# A Nanobody Against a Gene Transfer Agent Family Protein

A histidine on a helix sits at the center of this site, with hydrophobic side chains beside it and an acidic stretch just beyond. The target is a gene transfer agent family protein, and the binder is a 119-residue nanobody.

Target sequence: MRPARSFVWPAGEHDFCLGIGELRALEQRSDAGCFVILTRLLTSQWKIDDVLQPIRLGLIGGGMDEREAQRTIDRALEIASPYSLAVPAATILHSFLMWDEEADQPGELKAGTEKAARRSRTEKQDGPSST

Starting nanobody: ELQLVESGGGLVQAGGSLTVSCAASGDISGVYLMGWSRQAPGKERELVAEIFLGQIINYADTVKGRFTISRDNAKNTLYLQMNSLKPEDTAMYYCAAWQLIGGDPVIHWGQGTQVTVSG

Computed backbone of the complex, before any changes:
């Protein structure tokens, strides 16, 4: 289960949730896969919808109706540039694409008692750097 | 080859305060998210706090109002100031960083620093 998450951003503090339906809608709006959209946001290669739609769809998935979500976006644009809004867009999208990498999931697959599983994750992230 | 090294853990009385640090070194290009997770014995690891691009901060509900995450960009060091500590906060605290490498987000973990709250 992917619960809504609360974020503080220029328009205040709101609950966000990007379920599978919202993620598919985002891909249609941006005409790109979700990781491409995240990469665009992180590398400043974004389109306007890559910025606005993760926020709008996140608000809707978090419980806001479509009219209220659009009004919230309009208010955010009165006080913050699309450049500034790219940051919350990226953090929202990251949070719902990769949430299980930062925390264990209740009742999900666990690495058992083996220390090697935890060390393997660390070693995979340590590239071959010493020579 | 981003490396994360935590420090500052220790034993503290309930109600007390403690700050843990995470020094980032090596190739930090493309780091876009840094944060803290914790794991108590026999429990699942949980997200505690994170900073996205040095701007958007998120806290777990269990620590809001008591913990403060911050970052010193000049030292590439992430901090977690923990106030009003409770025995339930006892855990190994891990620093994490997300880095974009060739278009792929990759998570890095530190070794952890133990925080033990007595009383």
């Amino acid at each position: 289960m992917r619960p809504a998450r609360s974020f503080v951003w220029p328009a205040g503090e709101h609950d966000f949730c990007l379920g599978i339906g919202e993620l598919r809608a985002l891909e249609q709006r941006s005409d790109a896969g979700c990781f491409v959209i995240l990469t665009r946001l992180l590398t400043s290669q974004w389109k306007i919808d890559d910025v606005l739609q993760p926020i709008r769809l996140g608000l809707i998935g978090g419980g806001m109706d479509e009219r209220e979500a659009q009004r919230t976006i309009d208010r955010a644009l009165e006080i913050a540039s699309p450049y500034s809004l790219a940051v919350p867009a990226a953090t929202i999208l990251h949070s719902f694409l990769m949430w299980d990498e930062e925390a264990d999931q209740p009742g999900e697959l666990k690495a058992g008692t083996e220390k090697a599983a935890r060390r393997s994750r660390t070693e995979k992230q340590d590239g071959p750097s010493s020579t | 080859e981003l490396q994360l090294v935590e420090s500052g853990g220790g034993l503290v009385q309930a109600g007390g305060s403690l700050t843990v640090s995470c020094a980032a070194s090596g190739d930090i290009s493309g780091v876009y998210l840094m944060g803290w997770s914790r794991q108590a014995p026999g429990k699942e690891r949980e997200l505690v706090a994170e900073i996205f691009l040095g701007q958007i901060i998120n806290y777990a509900d269990t620590v809001k109002g008591r913990f403060t995450i911050s970052r010193d960009n000049a030292k590439n060091t992430l901090y977690l100031q923990m106030n009003s500590l409770k025995p339930e906060d006892t855990a190994m605290y891990y620093c994490a960083a997300w880095q974009l490498i060739g278009g792929d987000p990759v998570i890095h973990w530190g070794q952890g620093t133990q925080v033990t709250v007595s009383g």

All structures here are computed, and every effect on binding reflects how a predicted interface is rated, with nothing measured. Numbering is sequential along each chain.

The histidine is target His94. Its hydrophobic neighbors include Phe35, Leu42, Val87, Pro88 and Met98, and the acidic stretch contains Glu101, Glu102 and Asp104. Each variant is made from, and compared with, the best design so far.

## Around target His94 and Glu102

Y32L, in CDR1, sharply decreases predicted affinity. Binder Tyr32 rests against target Leu42 and His94 and hydrogen-bonds to the histidine. With leucine, the nanobody cannot be placed reliably. Leucine is hydrophobic but has neither ring nor hydroxyl, so one or both probably matter.

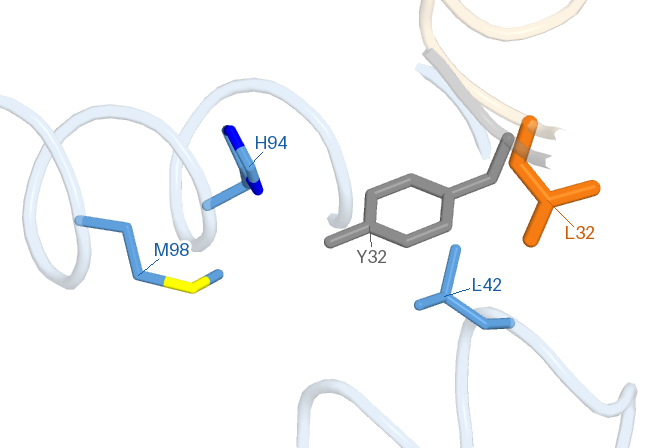
Y32L overlaid on the earlier pose, with the old side chain gray, the new one orange, and target Leu42, His94 and Met98 blue. Each close-up shows one of several predicted models, with close polar atoms joined by dashes; some don't hold up in repeat predictions, and the text doesn't count them.

Y32V/L100Y/H108T is predicted to diminish binding greatly. Besides removing Tyr32, it alters CDR3, where Leu100 touches target Leu42 and His108 touches target Gln125. No dependable complex emerges. Losing the tyrosine could be enough, but the three effects cannot be separated.

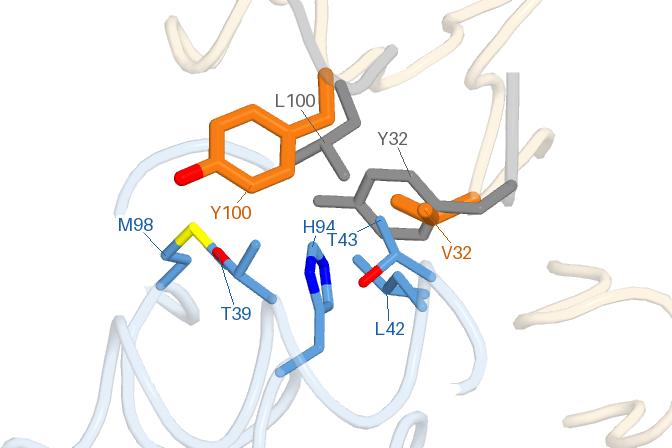
L100Y and Y32V overlaid on the earlier pose, near target Thr39, Leu42 and His94.

W98N, in CDR3, is computed to be strongly unfavorable. Binder Trp98 lies across target His94, Met98, Glu101 and Glu102, hydrogen-bonding to His94 and Glu102. The variant's binding mode is uncertain. Asparagine can form hydrogen bonds too, but is probably too small to span this surface.

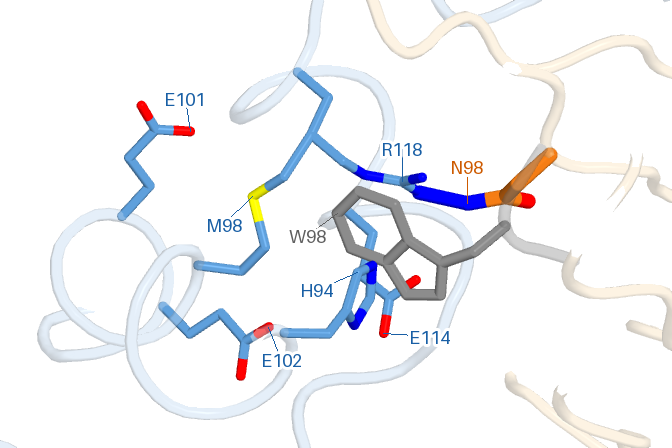
W98N with target His94, Met98, Glu101 and Glu102.

With E50H, in CDR2, predicted affinity falls steeply. Binder Glu50 sits near target Glu102, so removing its charge might seem to relieve repulsion. Yet the variant has no trustworthy placement, a result the starting contacts do not explain.

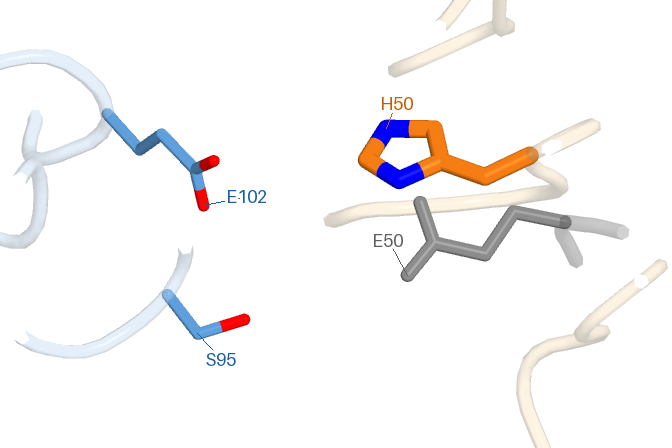
E50H beside target Ser95 and Glu102.

## CDR2 and the patch at target Val87

I56R is predicted to diminish binding. Binder Ile56 nestles against target Val87, Pro88 and Thr91, whereas the arginine variant cannot be positioned with confidence. A charged group probably suits this largely nonpolar patch poorly.

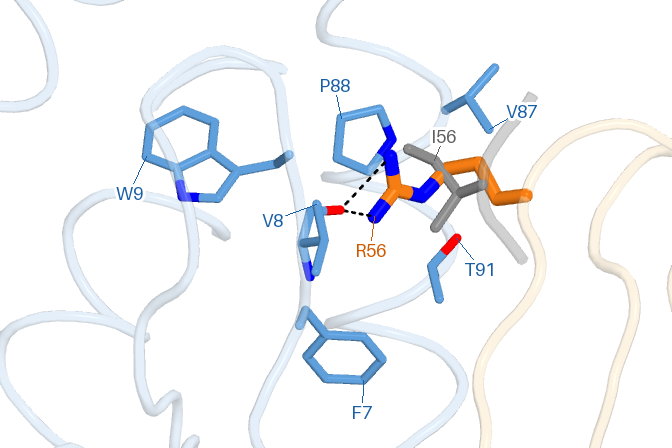
I56R near target Phe7, Val87, Pro88 and Thr91.

I56M greatly increases predicted affinity and gives the best design so far. In a shifted pose, Met56 keeps the isoleucine's contacts and also reaches target Phe7, on a strand. Methionine is longer and more flexible than isoleucine, so it plausibly supplies reach without the cost of burying arginine's charge.

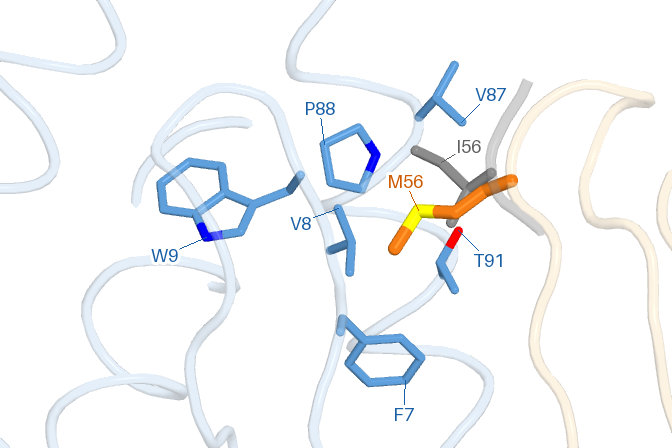
I56M near target Phe7, Val87, Pro88 and Thr91.

## CDR3 and the acidic stretch

A96K is computed to be favorable and is carried forward with I56M. Binder Ala96 has no consistent target contact. As the pose adjusts, Lys96 lies against target Glu102 and forms a salt bridge with it. The gain likely comes from bringing a positive charge to an acidic surface that alanine cannot reach.

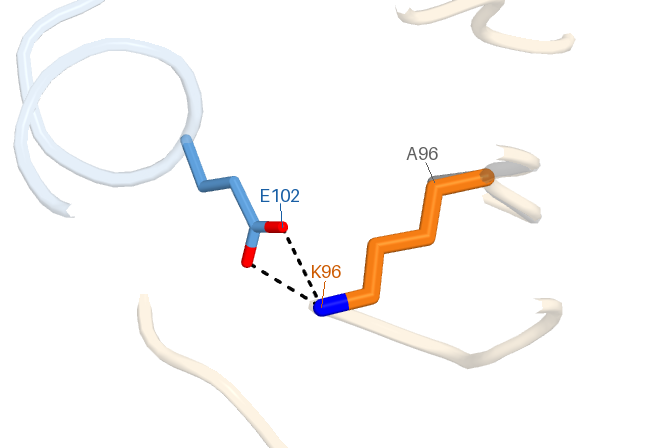
A96K beside target Glu102, with the earlier binder overlaid on the new pose.

W98N, now alongside Met56 and Lys96, sharply lowers predicted affinity. Asn98 retains a hydrogen bond to target Glu102 but none of the tryptophan's packing. Binder Ile107 picks up target Glu101, but the binder loses Leu33's contact with target His94, Glu50's salt bridge to target Arg5, and Gly103's backbone hydrogen bond to target Thr39. The large ring seems to help seat the wider interface.

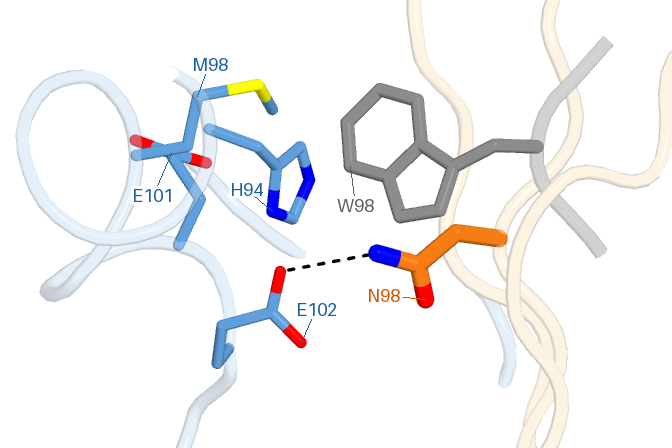
W98N among target His94, Met98, Glu101 and Glu102.

## The hydrophobic face of the helices

F52K/W98L/G103Q is computed to be highly unfavorable. Binder Phe52, in CDR2, normally covers target Leu42, Ala90, Thr91 and His94. This variant puts a charge there, shrinks Trp98, and adds a side chain where the binder's backbone meets target Thr39. Any of these could explain why no reliable pose results.

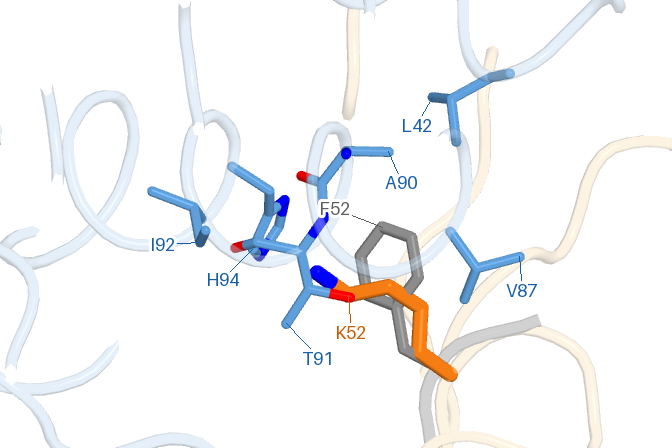
F52K overlaid on the earlier pose, with target Leu42, Ala90, Thr91 and His94.

Q55V, in CDR2, leaves predicted affinity essentially unchanged, so Gln55 stays. Although the pose moves, both side chains touch target Val87. Making this contact more hydrophobic apparently adds little.

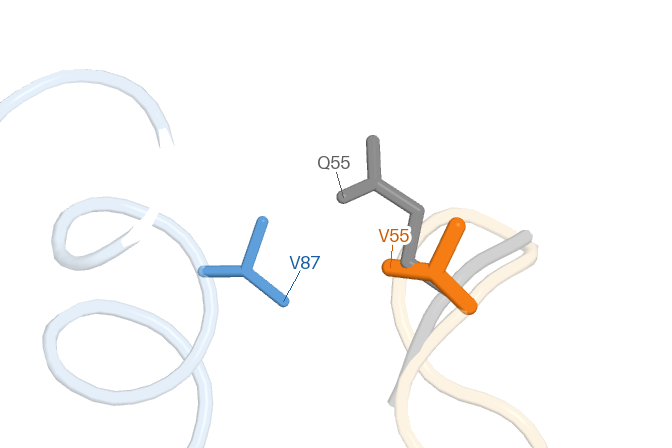
Q55V next to target Val87.

N58T/D104F/P105F is predicted to boost binding, and all three substitutions join the best design so far. In CDR2, Thr58 touches target Phe7 as asparagine does, while binder position 104, in CDR3, has no lasting contact before or after. Phe105 keeps proline's contacts with target Phe35 and Met98 and adds Leu38 and Leu42. The pose shifts, and target Thr39 exchanges its hydrogen bond to binder Gly103 for packing with binder Leu100. Fuller hydrophobic coverage by Phe105 is a plausible cause, though no variant isolates it.

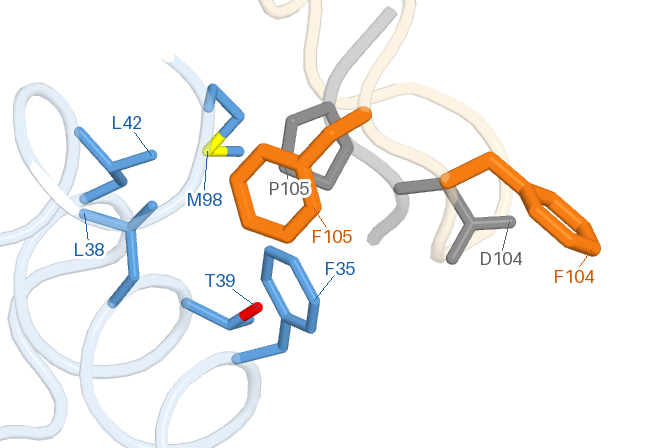
P105F and D104F with target Phe35, Leu38, Leu42 and Met98.

With L53F/G54L/Q55H, in CDR2, predicted affinity decreases greatly. Phe53 touches target Leu42 and Val87 just as leucine does, position 54 still makes no steady contact, and His55 loses Val87. The nanobody shifts, and its Thr58 gains a hydrogen bond to target Arg5. These modest changes hardly explain the drop. Replacing the flexible glycine may strain the loop.

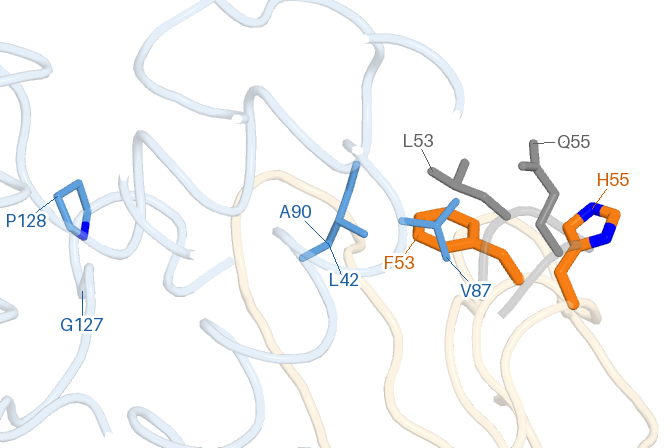
L53F and Q55H near target Leu42, Val87 and Ala90.

## The central helix and its flanks

L33H, in CDR1, is computed to be unfavorable. Binder Leu33 sits against target His94, but in the altered pose His33 only grazes His94 and Glu102. The flat, polar ring probably fills this space less well than leucine.

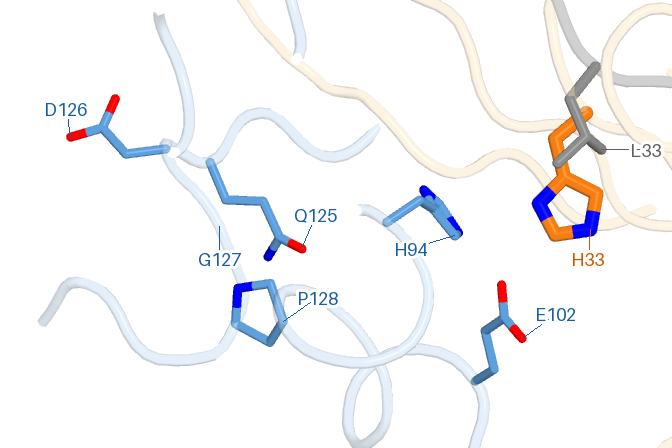
L33H near target His94 and Glu102.

K96A/W98Y/I107L decreases predicted affinity. All three CDR3 positions loosen their hold on target Glu102 as the pose changes. Ala96 loses the salt bridge, Tyr98 loses the hydrogen bond, and Leu107 moves to target Glu101. Tyr98 still contacts target His94, Met98 and Glu102, though no longer Glu101. The cost may be shared among the substitutions.

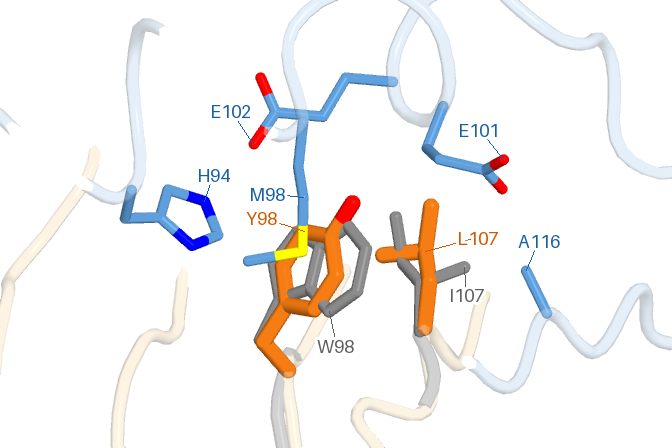
W98Y and I107L near target His94, Met98, Glu101 and Glu102, with the earlier binder overlaid on the new pose.

I51R/F52K/Y59D, in CDR2, is predicted to diminish binding severely. Binder Ile51 and Tyr59 have no regular target contacts, while Phe52 lies against target Leu42, Ala90, Thr91 and His94. As with the other variant containing F52K, the complex is poorly defined. That casts suspicion on the lysine, although the other new charges could disturb the nanobody's fold.

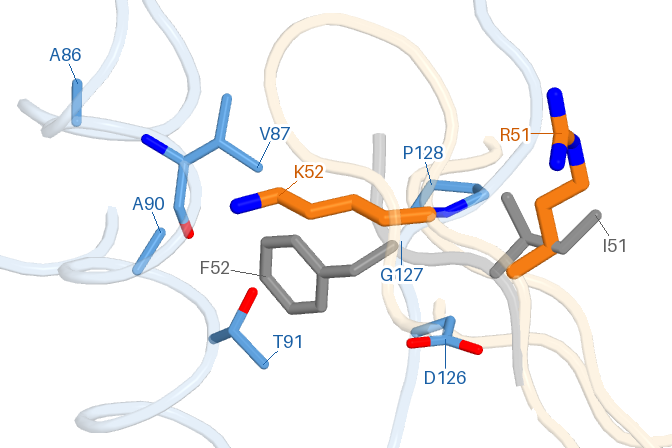
F52K and I51R overlaid on the earlier pose, near target Val87, Ala90 and Thr91.

W98N, in the design that now includes Phe105, lowers predicted affinity. Broad packing and a hydrogen bond to target Glu102 give way to just a hydrogen bond to Glu101. In the shifted pose, binder Ser37 hydrogen-bonds to Glu102 and binder Ile107 moves from Glu102 to Glu101. The binder also loses Lys96's packing against Glu102 and Lys64's salt bridge with target Glu13. The new polar contacts apparently cannot replace the ring.

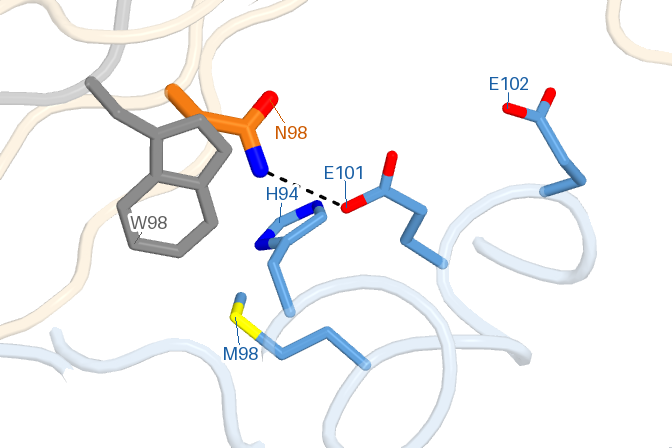
W98N beside target His94, Met98, Glu101 and Glu102.

K96A/W98Y/F105S is computed to be strongly unfavorable. The pose moves, the Lys96 salt bridge disappears, and Tyr98 touches only target His94. Ser105 keeps target Phe35 and Met98 but loses Leu38 and Leu42. The penalty exceeds that of K96A/W98Y/I107L, suggesting that hydrophobic bulk at 105 matters, although the variants also differ at 107.

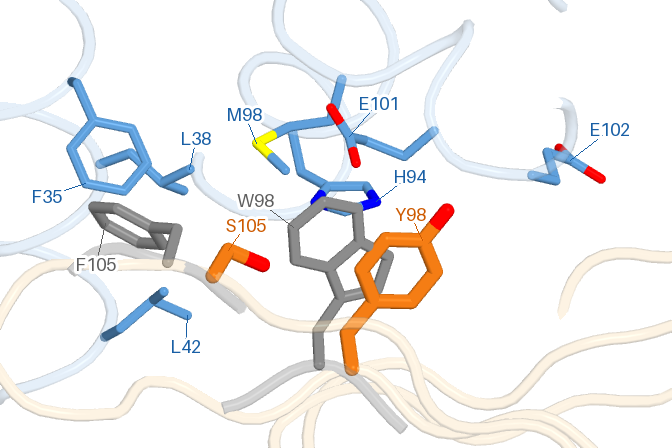
W98Y and F105S with target Phe35, Leu38, Leu42, His94 and Met98.

## The whole interface

The best design overall carries I56M/N58T/A96K/D104F/P105F. Its interface is modeled with confidence, and its predicted affinity is far above that of the start.

Final nanobody: ELQLVESGGGLVQAGGSLTVSCAASGDISGVYLMGWSRQAPGKERELVAEIFLGQMITYADTVKGRFTISRDNAKNTLYLQMNSLKPEDTAMYYCKAWQLIGGFFVIHWGQGTQVTVSG

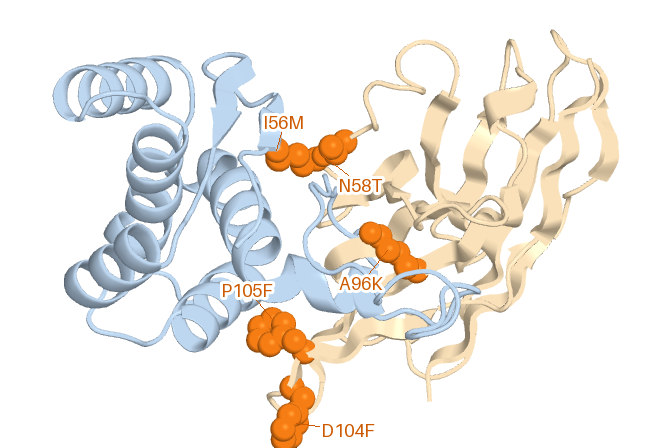
The final complex, with the target pale blue, the binder pale orange, and side chains that differ from the start as orange spheres.

The predictions favor a binder that surrounds target His94 with aromatic and hydrophobic side chains: Tyr32, Leu33, Phe52 and Trp98. Single substitutions support this at 32, 33 and 98, while the case for Phe52 rests on its contacts and on combined changes.

Around that core, they favor a long, flexible nonpolar residue at binder position 56, reaching target Phe7, and a lysine at 96, pairing with target Glu102. A large hydrophobic residue at 105 probably helps by covering target Phe35, Leu38, Leu42 and Met98. Binder position 55 accepts glutamine or valine.

They argue against shrinking the central aromatics, putting charged or polar groups at binder positions 33, 52 and 56, or adding bulk across 53 to 55. They also favor Glu50 over histidine despite the nearby like charge, so an apparent repulsion is not reason enough to replace a residue.